Fitting a nanobody to a HicB-like antitoxin

A surface that mixes oily side chains with charged ones asks two things of a binder: cover the greasy parts snugly, and leave no charge buried without a partner. That is the problem posed by this site on a HicB-like antitoxin domain-containing protein from Enterobacterales, where helices, strands and a loop meet. Nothing here has been made or tested, and every structure and outcome is computed.

The target sequence: MRYPVFVFMTKSGTYDGYFVDAIGCFFAGDTFDEALRDAELSFKQYMEVLAEDGGHTPAPSDEAACIDDPRLAQDNGVLAFVEIVHQA

The starting nanobody: QVQLVESGGGLVQAGDSLRLSCAASGRRFVFYSMGWFRQAPGKERERVASIRGLRNRTDYADSVKGRFTISRDNAKRTLYLQMNTLKPEDTAVYYCAAAEYTTWDYWGQGTQVTVSS

Co-folded model of the target and the binder:
């Protein structure tokens, strides 16, 4: 499943981001590609912690829903997508 | 929502080390991005260091790089700031902060650090 993320460049030139549908699921990287790889790892860890708390995997929003998300404009972010394999 | 309580501030001499602690209450501590901010008299509050994500990525202000180390212990729900080689210009009230997103919504009341020459 493809999950939308917002990614933005920090003042120091690294990249930070978060999942639109997973509150508190942050990731980071020295490059854009490293940030997206970190996003996959962070989501897997997020899922493990969420399952321990009795929660369910959130469903991904589509691109149309993300374009209107005020967080995208507020953070000067770039919309990207991360492929998550739930059974792997 | 989370509550944050700083401790470990005090009066030290230039060149000394000091470790600040921030105890956090509330669920999902491991998900928060955490940070240390400081404010000296007559100056704007500035970010000193932050730690983000489950992989604990860190970022530092240029003025403290190589001297300060941010860390956290998720089991104890505690954020730390190790401050080495302290200088008089490090004198400030230090605040612990937390973010669920990019906005620092949760703040402690601060702990005073005073570095004398």
């Amino acid at each position: 499943m493809r999950y939308p993320v917002f990614v933005f460049m920090t003042k120091s030139g690294t990249y930070d981001g978060y999942f639109v549908d997973a509150i508190g699921c942050f990731f980071a990287g020295d490059t854009f590609d490293e940030a997206l790889r970190d996003a996959e790892l962070s989501f897997k860890q997020y899922m493990e912690v969420l399952a321990e708390d009795g929660g369910h995997t959130p469903a991904p929003s589509d691109e149309a829903a993300c374009i209107d998300d005020p967080r995208l404009a507020q953070d000067n972010g770039v919309l990207a997508f991360v492929e998550i394999v739930h059974q792997a | 929502q989370v509550q944050l309580v700083e401790s470990g501030g005090g009066l030290v001499q230039a060149g000394d080390s000091l470790r600040l602690s921030c105890a956090a209450s509330g669920r999902r501590f491991v998900f928060y991005s955490m940070g240390w901010f400081r404010q000296a008299p007559g100056k704007e509050r500035e970010r000193v260091a932050s730690i983000r994500g489950l992989r604990n990525r860190t970022d530092y202000a240029d003025s403290v790089k190589g001297r300060f180390t941010i860390s956290r212990d998720n089991a104890k729900r505690t954020l730390y700031l190790q401050m080495n080689t302290l200088k008089p210009e490090d004198t400030a009230v230090y605040y612990c902060a937390a973010a669920e997103y990019t906005t620092w919504d949760y703040w402690g009341q601060g702990t005073q650090v005073t570095v004398s020459s």

Residues are numbered sequentially along each chain, not by an antibody scheme. Each round makes substitutions in the incumbent, the best binder so far, and is judged against it. The starting design has no reliably modelled position on the target.

Should R57→Q be carried forward? Yes, it is predicted to boost binding. The complex now takes a definite shape, with Q57, in the binder's CDR2 loop, just grazing the target's strand residue A28. Glutamine is shorter than arginine and uncharged, but so faint a contact does not explain the gain. This variant becomes the incumbent.

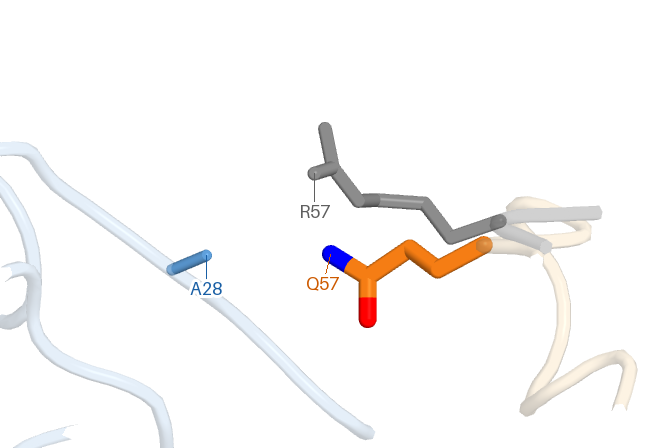
R57→Q near the target's A28, with the old binder laid onto the new pose: old side chain gray, new one orange, target residues blue. In every panel, a dashed line is a polar contact in that particular model; the text follows the consensus of the predictions, so the two can differ.

Is F31→L expected to increase affinity? No, a large decrease is expected. In CDR1, F31 lies against the target's loop residue I23 and helical Y46, V49 and L50. With leucine, the binder can no longer be placed with confidence. Both side chains are oily, so this patch probably needs the breadth of a flat ring.

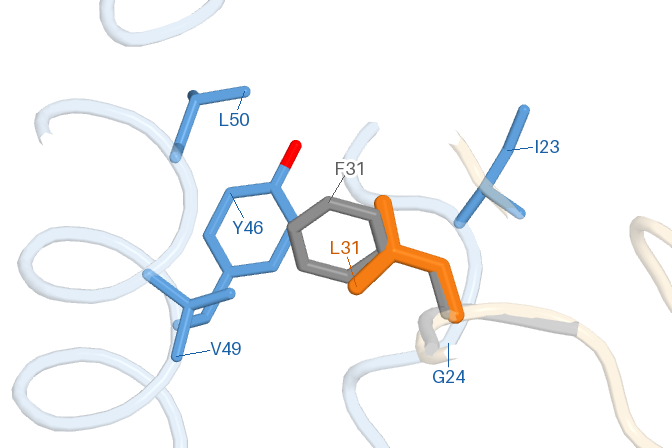
F31→L laid onto the earlier pose, beside the target's I23, Y46, V49 and L50.

Weaker or stronger: the binder with R55→L? Much weaker, by prediction. R55, in CDR2, forms a salt bridge with the target's D38 and rests on S42 in the same helix. Leucine offers a greasy surface but no charge for the aspartate, a likely reason that no dependable binding mode remains.

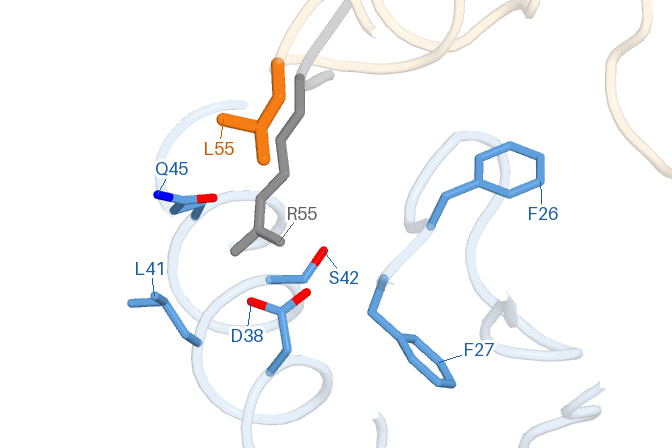
R55→L laid onto the earlier pose, near the target's D38, S42 and Q45.

Is the Y101→L variant an improvement over the incumbent? No, it is modelled as a long step backward. Y101, in CDR3, nestles against the target's Y18, I23 and R71 and hydrogen-bonds to the backbone of V20. Leucine gives up both ring and hydroxyl, and the complex becomes uncertain. This round alone cannot say which loss matters.

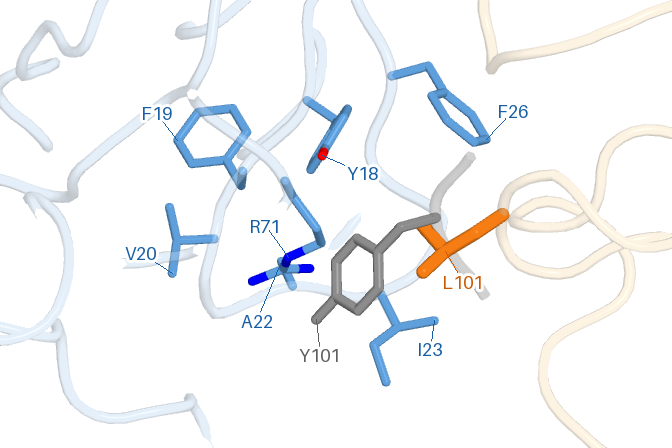
Y101→L among the target's Y18, V20, I23 and R71.

Does R52→G belong in the next design? No, it is predicted to undermine binding severely. R52 does two jobs for CDR2 on the target's strands, pairing with D16 and leaning on F26. Glycine can do neither and also makes the backbone more flexible, either of which could explain why the binder finds no settled position.

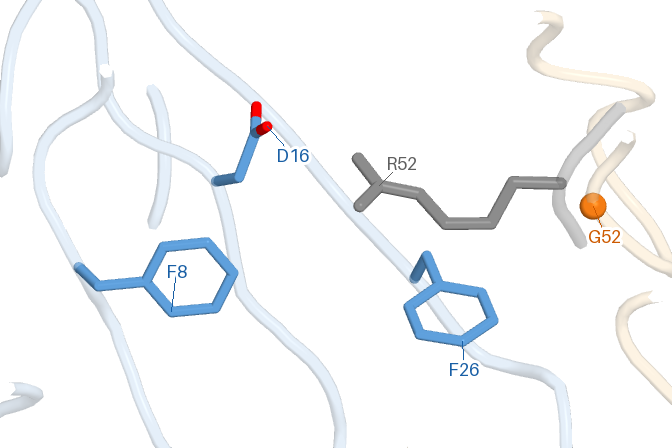
R52→G beside the target's F8, D16 and F26.

Is R28→Y + R52→F + G53→A + Y101→G expected to raise affinity? No, a steep drop is expected, with no trustworthy pose. The binder loses the salt bridges from its R28 to the target's D53 and from its R52 to the target's D16, along with the whole ring at 101. Its G53, which skims the target's G24 and F26, gains a methyl group. The blame cannot be assigned to any one change.

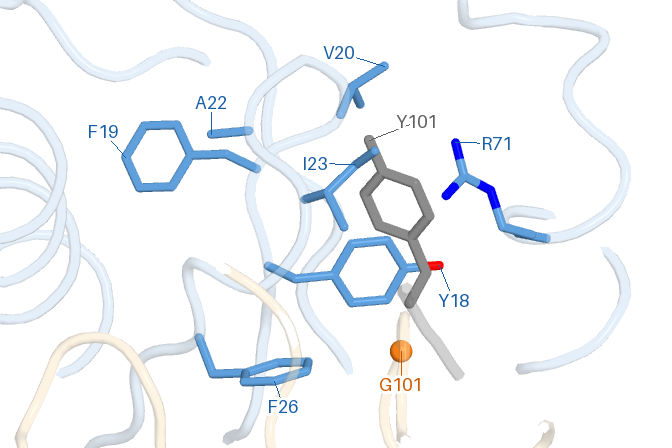
Y101→G, with the target's Y18, V20, I23 and R71.

Does Y101→F make the binder weaker or stronger? Stronger, the prediction says. Phenylalanine keeps the contacts with the target's Y18, I23 and R71, giving up the hydrogen bond to V20. Elsewhere, the binder's R28 loses its salt bridge to the target's D53. Set beside the leucine result, this suggests that the ring is what counts, and the hydroxyl may not repay the cost of shedding its water. F101 joins the incumbent.

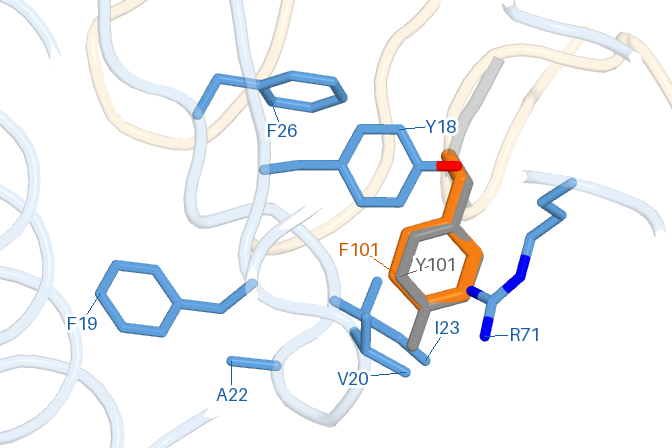
Y101→F in the space bordered by the target's Y18, V20, I23 and R71.

Does E100→P improve on the incumbent? No, it is a major computed setback. E100, in CDR3, touches the target's I23, and with proline the binder's placement turns unreliable. Proline removes a charge and restricts the backbone, which might disturb the neighboring F101, but the contacts do not reveal the cause.

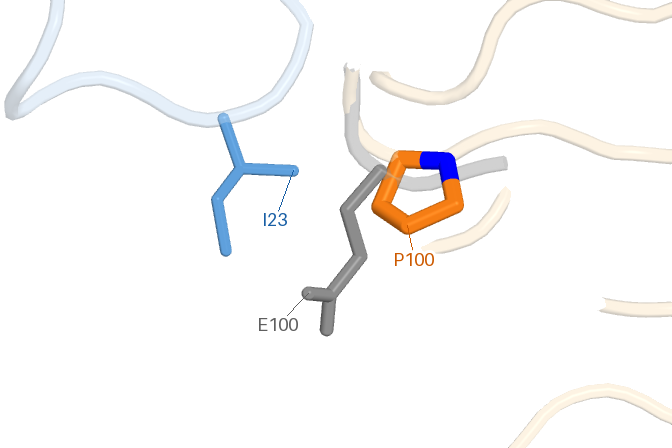
E100→P next to the target's I23.

Should S33→Q + R55→L + F101→L + T103→L go forward? No, the set is predicted to damage binding badly and leaves no convincing complex. The binder's S33 and T103 only brush the target, at F26 and Q74 respectively. R55, however, holds the target's D38 and now hydrogen-bonds to Q45, while F101 supplies the CDR3 ring. Leucine has already fared poorly at both positions, so little can be learned about the other two.

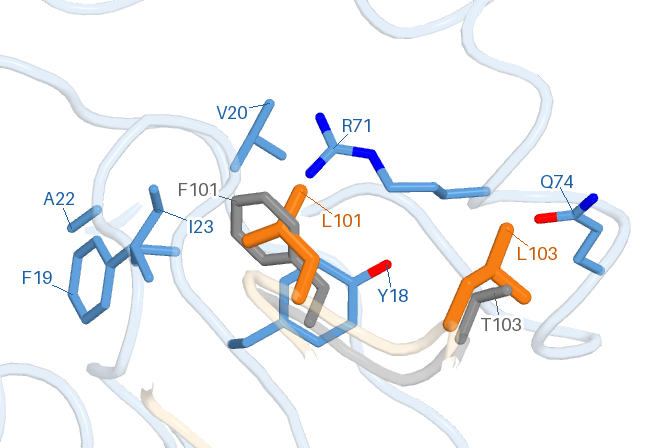
F101→L and T103→L laid onto the earlier pose, near the target's Y18, I23, R71 and Q74.

Is higher affinity expected from R55→S? No, far lower affinity is expected. Serine is polar, but too short to take over arginine's contacts with the target's D38, S42 and Q45, and the pose is again unresolved. Since an oily and a small polar replacement both do badly, the position seems to need reach and positive charge.

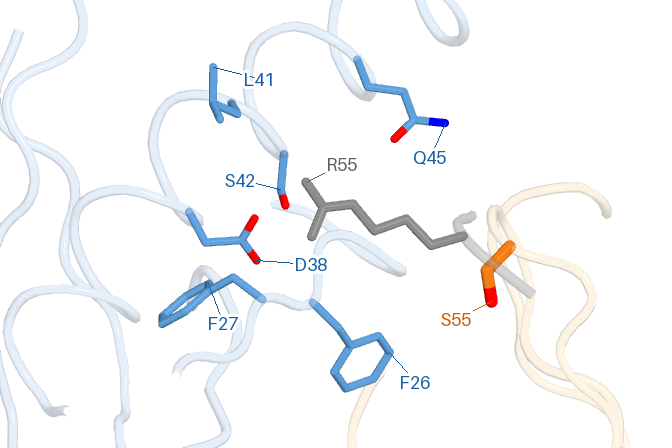
R55→S facing the target's D38, S42 and Q45.

Weaker or stronger with L54→V? Stronger, as modelled. In CDR2, L54 touches the target's G24, Y46 and V49 and makes a backbone-to-backbone hydrogen bond with G24. Valine keeps that bond and the two helix contacts, though it no longer presses on G24. Nearby, the binder's F31 gains contact with the target's D53, its Y32 meets the target's I23, and its R55 hydrogen-bonds to the backbone of the target's F26. A shorter side chain, branched next to the backbone, may let the loops settle closer. V54 is kept.

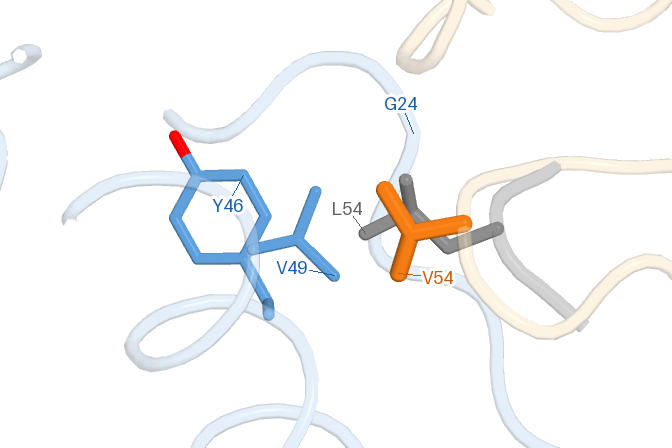
L54→V beside the target's G24, Y46 and V49.

Is R28→Y + F31→Y + G53→R + R55→N an advance on the incumbent? No, it is predicted to be far worse, with no well-defined complex. The binder's R28, paired again with the target's D53 in the incumbent, loses its charge, as does R55 opposite the target's D38. F31 acquires a hydroxyl on a largely oily patch, and a bulky arginine replaces the glycine near the target's G24 and F26. Any of these could be responsible.

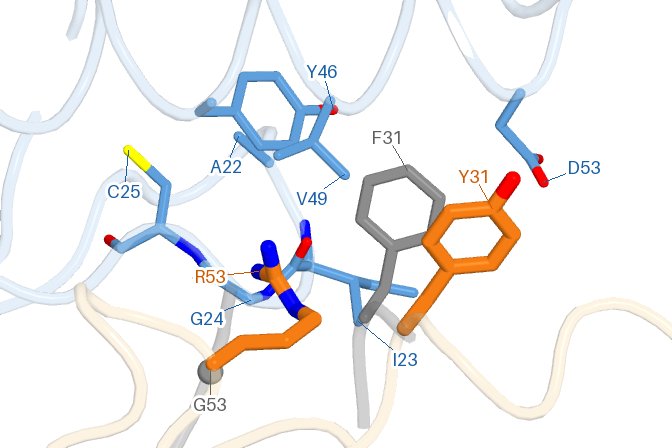
F31→Y and G53→R laid onto the earlier pose, near the target's I23, G24, Y46, V49 and D53.

Should M34→L + V54→I + Q57→R + E100→P be adopted? Yes, together they are predicted to strengthen binding, and all four enter the incumbent. I54 retains valine's branching and backbone bond while adding contacts with the target's G24 and Q45. R57 forms a salt bridge with the target's D16, where Q57 had no lasting contact. P100 touches the target's I23 as glutamate did, and position 34 in CDR1 stays off the interface. The binder's R55 loses its bond to the target's F26 backbone.

No single substitution can claim this gain. Proline at 100 did badly on its own, and removing arginine at 57 once helped, so the worth of both apparently depends on the surrounding residues.

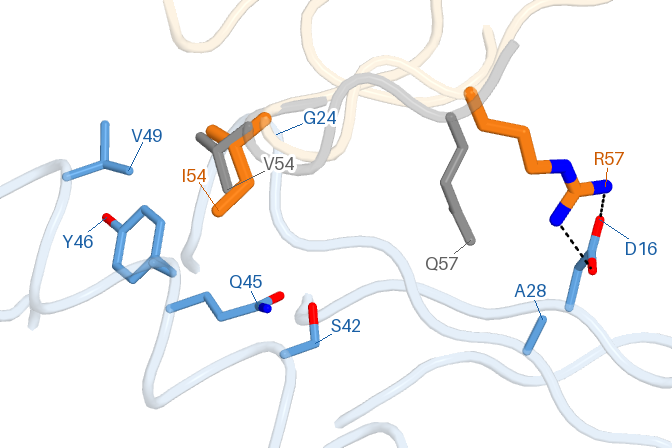
V54→I and Q57→R, with the target's D16, G24, Q45, Y46 and V49.

Is R52→N + P100→V + F101→W + T102→Y expected to tighten binding? No, a sharp loss is expected, and the binder has no clear placement. Asparagine cannot replace the salt bridge from R52 to the target's D16, and valine frees the backbone beside the target's I23. F101 fits against the target's Y18, V20, I23 and R71, while T102 touches Y18 and hydrogen-bonds to D75. Two larger rings may crowd that space, though their effects are not isolated.

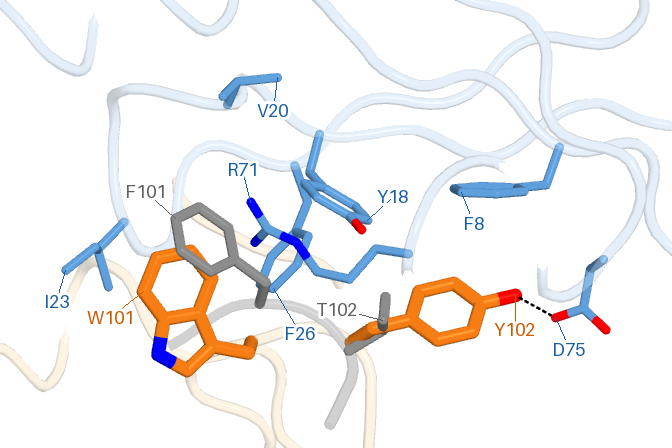
F101→W and T102→Y near the target's Y18, V20, I23, R71 and D75.

Weaker or stronger: the binder with S33→T + I54→L + N56→D + P100→Q? Much weaker in the prediction, although it still docks. L54 keeps contact with the target's Q45, Y46 and V49 but loses both the packing and the hydrogen bond at G24. The binder's Q100 still touches I23 and now makes its own backbone bond to the target's G24, while F31 slips off the target's D53. The binder's T33 grazes the target's F26 as serine did, and position 56 makes no stable contact before or after. The loops may have shifted to a poorer fit, but no one substitution can be singled out.

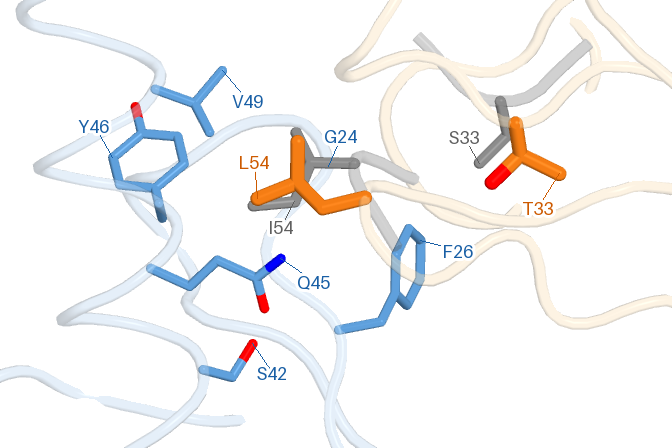
I54→L and S33→T, with the target's G24, F26, Q45, Y46 and V49.

Does L34→M + I54→L + F101→R + T103→S better the incumbent? No, it falls far behind in the computation, and the pose becomes doubtful. The binder's L34 and T103 have little or no contact to lose. Leucine changes the branching at 54, beside the target's G24, and arginine at 101 would bring a positive charge to a mostly oily pocket edged by the target's R71. That clash is a plausible cause, though it is not tested separately.

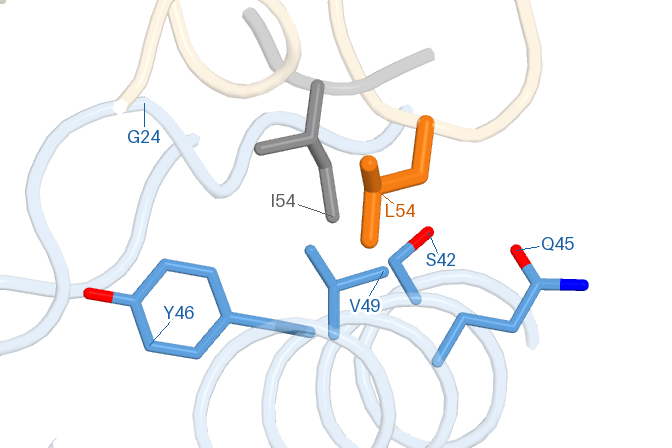
I54→L beside the target's G24, Q45, Y46 and V49.

Should F101→L be taken up? No, it is predicted to weaken binding greatly. The ring's contacts with the target's Y18, V20, I23 and R71 give way to an uncertain complex. With no hydroxyl at stake this time, the result points to the size and flatness of the ring itself.

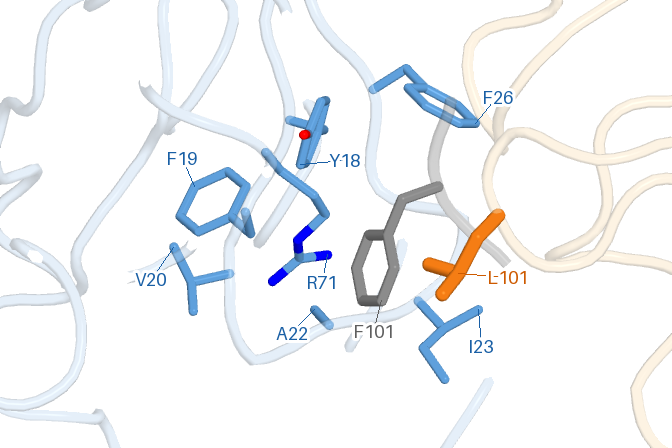
F101→L among the target's Y18, V20, I23 and R71.

The best design overall is the one made by M34→L + V54→I + Q57→R + E100→P. It has a confidently modelled interface and is predicted to bind far better than the start. Since position 57 has returned to arginine, its net changes are M34→L, L54→I, E100→P and Y101→F.

Its sequence: QVQLVESGGGLVQAGDSLRLSCAASGRRFVFYSLGWFRQAPGKERERVASIRGIRNRTDYADSVKGRFTISRDNAKRTLYLQMNTLKPEDTAVYYCAAAPFTTWDYWGQGTQVTVSS

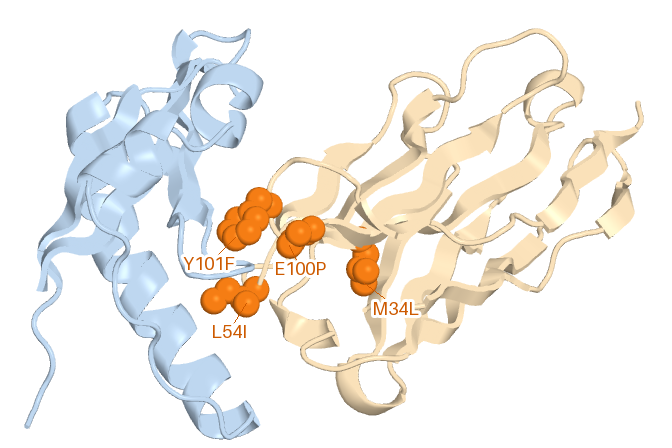
The whole final complex, target pale blue and binder pale orange, with side chains that differ from the start as orange spheres.

For this target, the predictions favor two aromatic anchors flanking its I23. The binder's F31 covers the helical patch of Y46, V49 and L50, with its V30 also touching V49, and its F101 fills the space by the target's Y18, V20 and R71. At binder position 54 they favor an oily side chain branched near the backbone, valine or isoleucine, with the hydrogen bond to the target's G24 intact.

Around this core they favor long, positive side chains: the binder's R52 for the target's D16, and its R55 for D38 and Q45. The binder's T102 adds a hydrogen bond to the target's D75, while R57 and P100 are supported only in the combination that brought them in. The changes to avoid, by these predictions, are shrinking either aromatic anchor to leucine and stripping the arginine from 52 or 55.